# Design review: a minibinder against RraB

The starting design is a 79-residue minibinder that lays its arginine-rich second helix across the sheet and acidic loops of ribonuclease E inhibitor RraB, from Bacillaceae. Every structure and binding outcome here is computed, and none comes from an experiment.

Target sequence: MFFKKRKFPRDEDGDVLHALDKYGCDFSVEQTVEFVIDVPNEISGIQVLEVLKTEGYRCELDHDEEEEMWTVYCFNDMMLTYEGIVEIQNKLRDLVHPLDGEIDGWGVGLEE

Starting binder: MSLVERIEEALRRAKAEGKEIVVLPVNEYVALVVTAEGRTFVLAFNRPFPLRDFSIPGKPLPSQREVFRRLRRERRRAQ

This is the structural model for those sequences.
């Protein structure tokens, strides 16, 4: 019996890429990846926005009024590779950590 | 039950409940999202979320980002 060889590391980033491969994601084209950055308040959120926009990222500050949470969503059109995902998360983390920003993952939506 | 049958049942249930979006987790990282208009898409996120179906009111029809925000909210509440 043949099993499909797993081509991604076994961590949270690799697990999602593996799942996307299983469901037919086209890795030969760019996808819009949403990187998630939690911030403690509006002031931190605005500072994170400013820094990320200066670095050339597209981003938006979101306020969940129901939960009283502030989030910066950072969007990147990119090829979905493990190394690319890790590299961008590390880069974002370095930029936002001094401003009390915390990376809370990334996601994609694939529409049929 | 086949994936097509799951989608059709989810759509019937959403319409019957007056809810327009059904989120059907496939595993910890991937969910199938079904809208009342019959659109489906796959949403993936690299932080685990609960393995239970849930519905979102859909007036106005939520974007993928709004569904993503809701998934993050549900994950936080489960922790």
């Amino acid at each position: 019996m043949f099993f499909k060889k797993r081509k991604f590391p076994r961590d949270e980033d690799g697990d999602v890429l593996h799942a996307l491969d299983k469901y037919g994601c086209d890795f030969s084209v760019e996808q819009t990846v949403e990187f998630v950055i939690d911030v403690p308040n509006e002031i931190s959120g605005i500072q994170v926005l400013e820094v990320l926009k200066t670095e050339g990222y597209r981003c938006e500050l979101d306020h969940d009024e129901e939960e009283e949470m502030w989030t910066v969503y950072c969007f990147n059109d990119m090829m979905l590779t493990y190394e690319g995902i890790v590299e961008i998360q590390n880069k974002l983390r370095d930029l936002v950590h001094p401003l009390d920003g915390e990376i809370d993952g990334w996601g994609v939506g694939l529409e049929e | 039950m086949s994936l097509v049958e799951r989608i059709e049942e989810a759509l019937r249930r959403a319409k019957a409940e007056g809810k327009e979006i059904v989120v059907l987790p496939v595993n910890e990282y991937v969910a199938l999202v079904v809208t009342a208009e019959g659109r489906t898409f796959v949403l993936a996120f690299n932080r685990p979320f609960p393995l239970r179906d849930f519905s979102i009111p859909g007036k106005p029809l939520p974007s993928q980002r709004e569904v993503f925000r809701r998934l993050r909210r549900e994950r936080r509440r489960a922790q």

On that helix, binder F68 rests against target V36, Y73, W106 and G107. The arginines around it form salt bridges with target D38, E60, D62, D64, E66, E67 and D104. Each round changes the parent sequence, meaning the best design so far.

## Round 1: Y29R and Q64Y

Y29R with Q64Y is predicted to be neutral, so the parent sequence stands. In a binder loop, Y29 only grazes target E12, whereas arginine meets V16 and forms a salt bridge with D15. On helix 2, tyrosine sits more fully against target G109 than glutamine does. The added contacts bring no net gain.

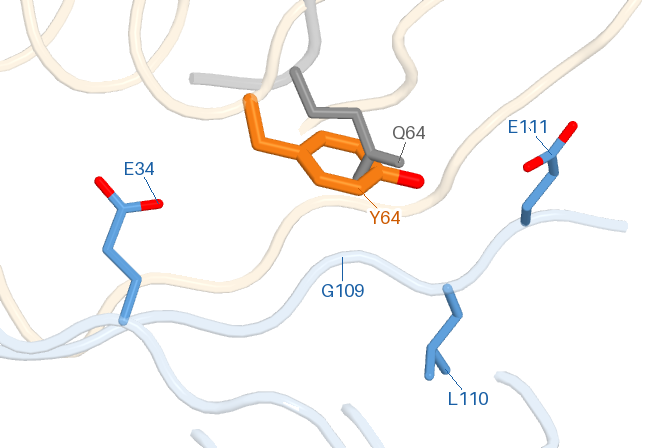
Q64Y, with the old side chain in gray, the new one in orange, and target E34, G109, L110 and E111 in blue. The close-ups each come from a single predicted structure, whose polar contacts are dashed; the description keeps to bonds found in a majority of the models.

## Round 2: V4E

V4E leaves predicted binding about the same and is not kept. Neither side chain at this helix 1 position holds a contact with the target. Elsewhere, the binder gains contacts with target A19 and L20, while its F68 loses target V36.

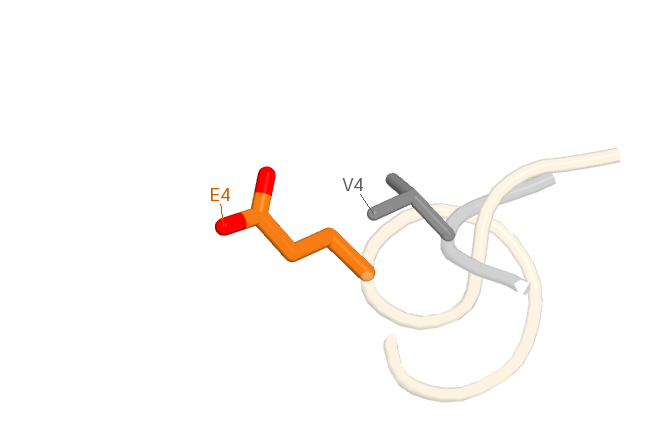
V4E, with no target residue near enough to draw.

## Round 3: A44S

A44S is expected to enhance affinity and enters the parent sequence. On binder strand 3, alanine only brushes target V16 and W106. Serine pairs backbone to backbone with W106 and adds a side-chain hydrogen bond to that residue's backbone. A small hydroxyl probably helps fasten the strand along the edge of the target's sheet.

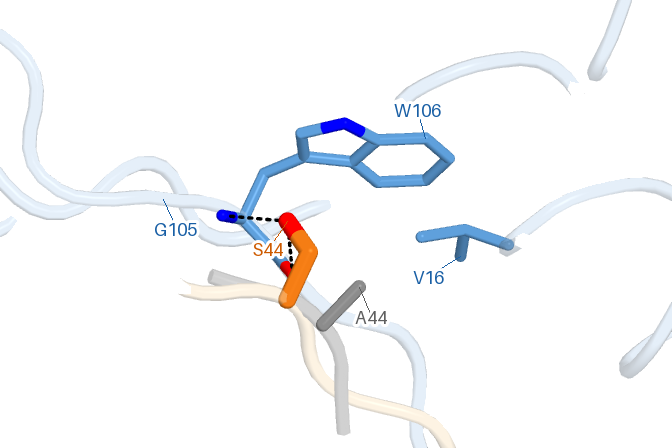
A44S beside target V16, G105 and W106, with the old binder laid onto the new pose.

## Round 4: N27T and F68L

The design with N27T and F68L underperforms in silico and is set aside. On binder strand 1, threonine touches target D15 but lacks asparagine's hydrogen bond to it. Leucine keeps target E34 and V36 and picks up Y73, but loses W106 and G107. Either the missing bond or the missing aromatic ring could be responsible.

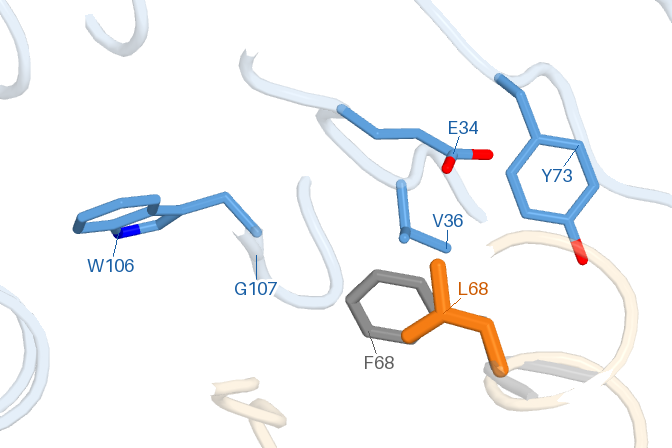
F68L among target E34, V36, Y73, W106 and G107.

## Round 5: N46I and F68I

With N46I and F68I, predicted binding is much weaker, and both are dropped. In the parent sequence, loop residue N46 hydrogen-bonds to target I103 and D104, while F68 covers the patch around target V36 and W106. The variant cannot be placed reliably, so its contacts are unknown. Losing a polar anchor and a broad ring together may be too much.

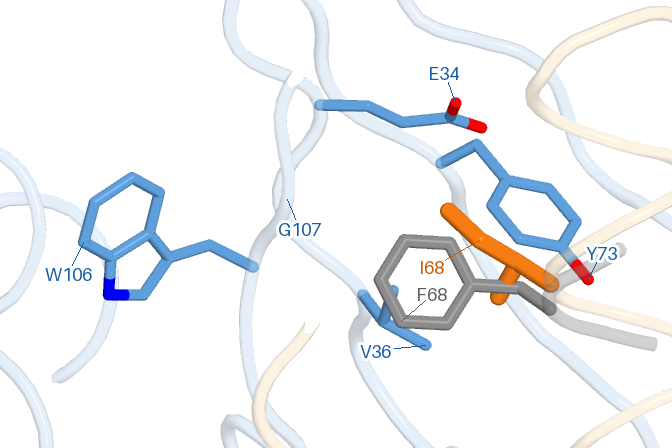
F68I with target E34, V36, Y73, W106 and G107.

## Round 6: V4E and Q64L

The design carrying V4E and Q64L is expected to be a much stronger binder and becomes the parent sequence. Binder position 4 still makes no lasting contact. Leucine gives up glutamine's hydrogen bonds to target E34 and the G107–G109 backbone, yet stays against E34, G107 and V108.

Since V4E alone is neutral in round 2, Q64L is the likelier cause. Burying a nonpolar side chain here may be worth more than hydrogen bonds that must compete with water.

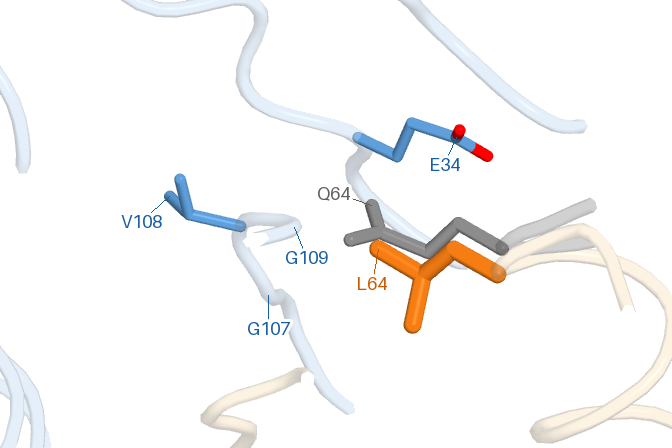
Q64L beside target E34, G107, V108 and G109.

## Round 7: F68K and R73G

F68K with R73G is predicted to be strongly deleterious, and neither is kept. Lysine still touches target V36 and bonds to the D104 backbone, but loses W106. Glycine removes the binder's salt bridges to target D64 and E66. Charge on a nonpolar patch, lost ion pairs and a more flexible helix could all contribute.

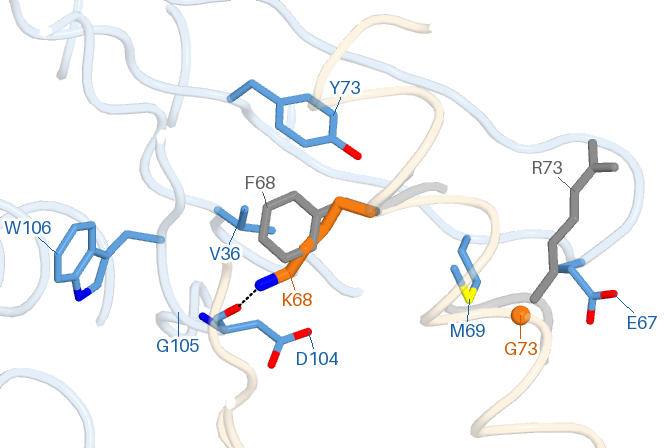
F68K and R73G with target V36, E67, M69, Y73, D104, G105 and W106.

## Round 8: T40V

T40V is expected to reduce affinity, so threonine stays. At this position on binder strand 3, both residues lie against target L110 and pair with its backbone. Valine simply replaces a hydroxyl with a methyl, and the contacts do not explain the decline.

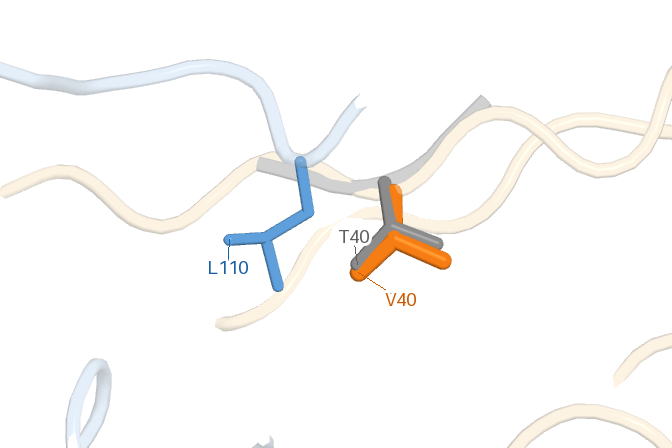
T40V next to target L110.

## Round 9: N27T and S44L

Predicted binding is weaker with N27T and S44L, leaving the parent sequence as it is. Threonine again forfeits the hydrogen bond to target D15. Leucine keeps the backbone pairing with target W106 and adds packing against E12, V16 and W106, but cannot supply serine's side-chain bond. The extra packing apparently fails to repay the polar losses.

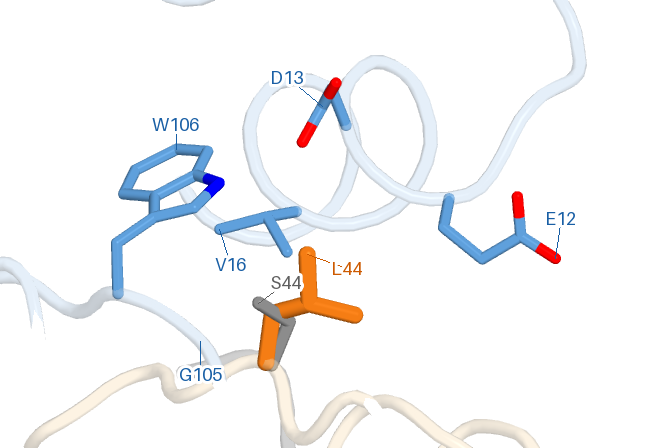
S44L among target E12, D13, V16, G105 and W106.

## Round 10: N27H

N27H underperforms by a wide margin in silico and is discarded. Histidine hydrogen-bonds to target D15, as asparagine does, and also presses against it. Farther off, binder R72 loses target M69. These small shifts do not account for so large a drop, though a bond to D15 is evidently not sufficient.

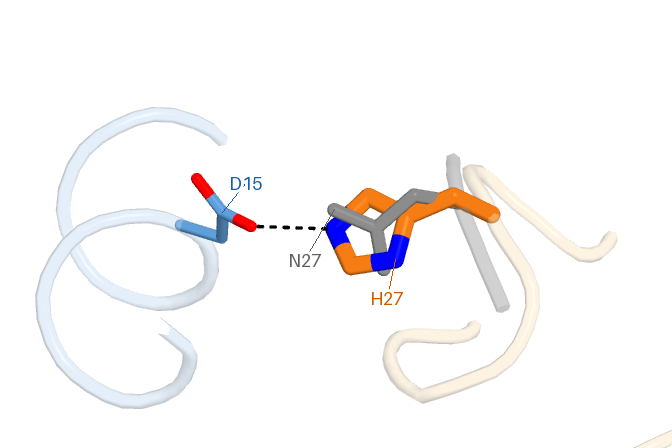
N27H facing target D15.

## Round 11: T40W and L43S

T40W and L43S are expected to give a much weaker binder and are not carried forward. Tryptophan lies on target V108 and G109 and loses threonine's backbone bond to L110, which binder R39 takes up. Binder L43 only skims the target, whereas serine there bonds to the backbone of target W106. Both pairings appear one residue earlier along the binder, suggesting that strand 3 slips into a less favorable register.

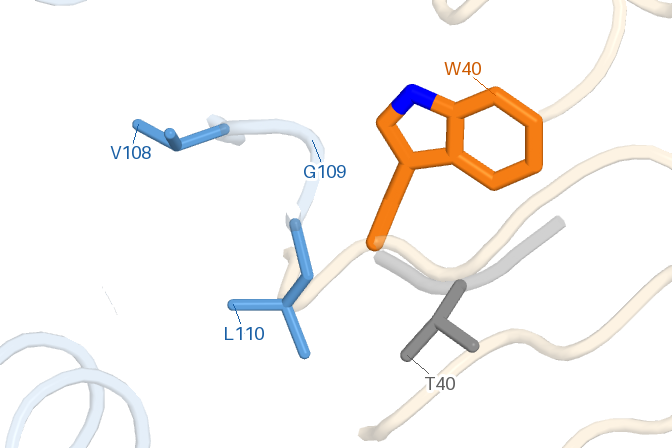
T40W with target V108, G109 and L110.

## Round 12: E20R and L61N

E20R with L61N is predicted to be beneficial, and both join the parent sequence. Neither binder position, on strand 1 and in a loop respectively, holds a target contact before or after. Binder R77 gains packing with target E67, while binder R73 loses packing with target E66. The contacts offer no clear cause, although a more positive binder may suit this acidic target.

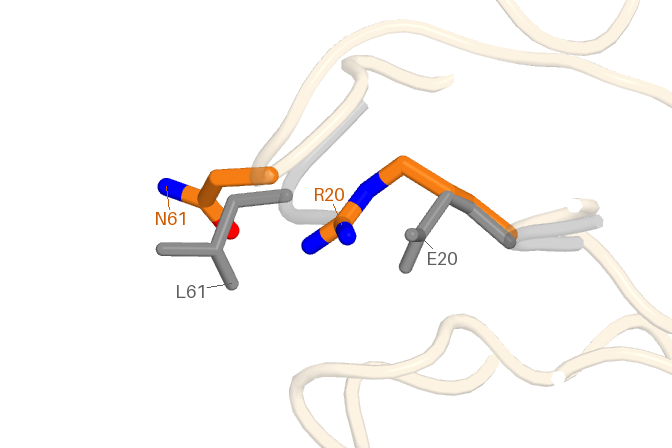
E20R and L61N, with no target residue within drawing distance.

## Round 13: S44A and G58V

Together, S44A and G58V weaken predicted binding, so neither is retained. Alanine keeps the backbone pairing with target W106 but loses the hydroxyl's bond. Binder loop position 58 stays off the target. The result agrees with round 3, although replacing a loop glycine may carry its own cost.

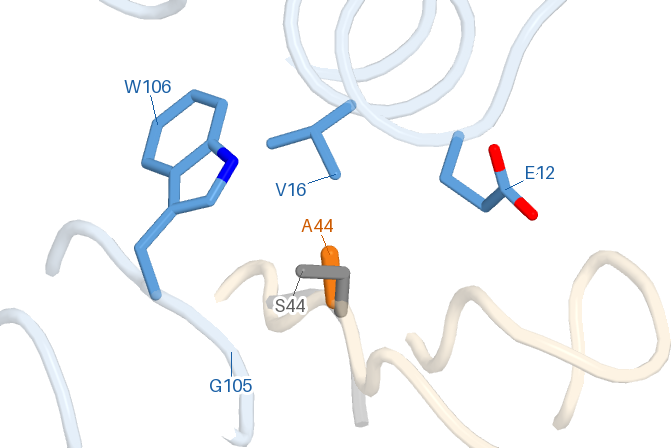
S44A beside target E12, V16, G105 and W106.

## Round 14: V26L and K59P

V26L with K59P performs about as well as the parent sequence in silico and is not adopted. On binder strand 1, leucine grazes target A19 just as valine does, and loop position 59 has no stable contact either way. Binder S44 loses its side-chain bond to target W106, so that bond alone seems not to decide the outcome.

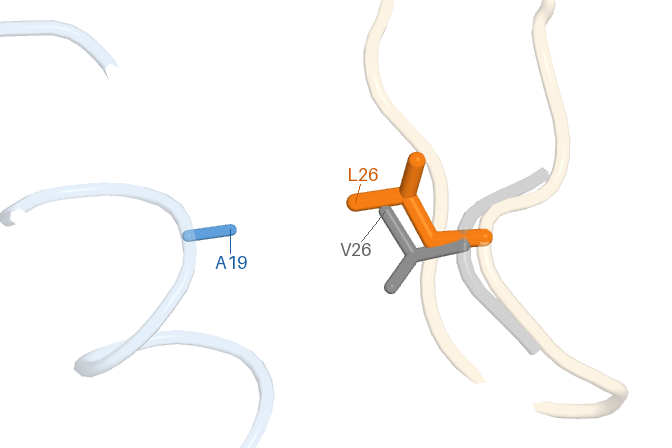
V26L near target A19.

## Round 15: D53E and G58V

D53E with G58V is predicted to be deleterious, and the pair is dropped. Neither binder loop position engages the target before or after, so direct contacts give no explanation. G58V also appears in round 13, which suggests, without isolating it, that the loop benefits from glycine's flexibility.

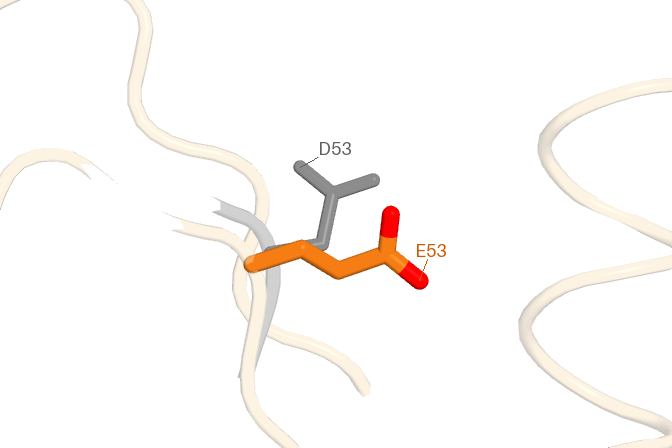
D53E, with no target residue close enough to show.

## Round 16: Y29R and L64K

Y29R with L64K is expected to reduce affinity sharply, and the parent sequence stands. Arginine keeps tyrosine's contact with target E12 and adds a salt bridge. Lysine stays against target E34 and V108 but loses G107 and forms no salt bridge with E34. Because Y29R belongs to a neutral pair in round 1, suspicion falls on placing a charge where leucine packs.

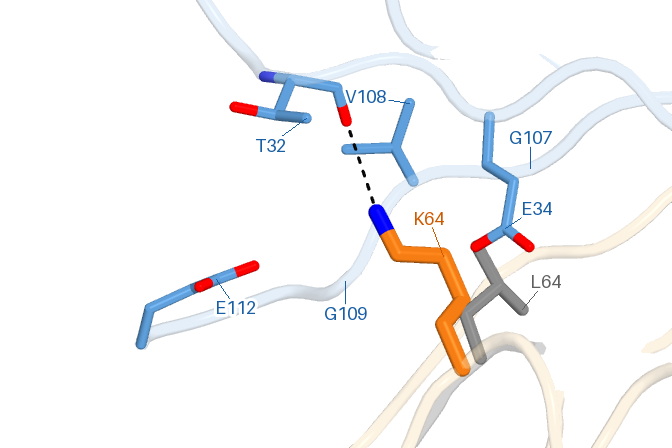
L64K among target T32, E34, G107, V108, G109 and E112.

## The resulting design: V4E, E20R, A44S, L61N and Q64L

The best design is the one from round 12. Its predicted binding is much stronger than the starting design's, and its interface is modelled with confidence.

Final binder: MSLEERIEEALRRAKAEGKRIVVLPVNEYVALVVTAEGRTFVLSFNRPFPLRDFSIPGKPNPSLREVFRRLRRERRRAQ

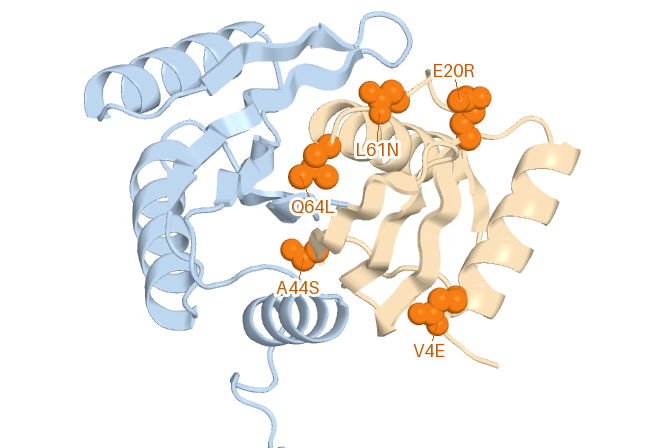
The final complex, with the target in pale blue, the binder in pale orange, and side chains that differ from the start as orange spheres.

The predictions favor a binder that extends the target's sheet and covers it with a helix. Binder T40, V42, S44 and N46 pair with the backbone of target L110, V108, W106 and D104, respectively. Small hydroxyl side chains suit this strand: single changes favor threonine over valine at 40 and serine over alanine at 44. At binder position 27, facing target D15, asparagine is strongly preferred to histidine.

On the helix, the predictions favor leucine at 64, against target E34, G107 and V108, and phenylalanine at 68, over target V36 and W106, though both preferences come from paired changes. Binder arginines 65, 69, 72, 73, 75 and 77 meet the surrounding acidic residues, but none is tested alone.

The same predictions argue against lysine at binder positions 64 or 68, aliphatic replacements for F68, changes that shift strand 3's register, and possibly valine at 58. Positive charge appears most useful where it can pair with the target's acids, with the packed center of the helix left nonpolar.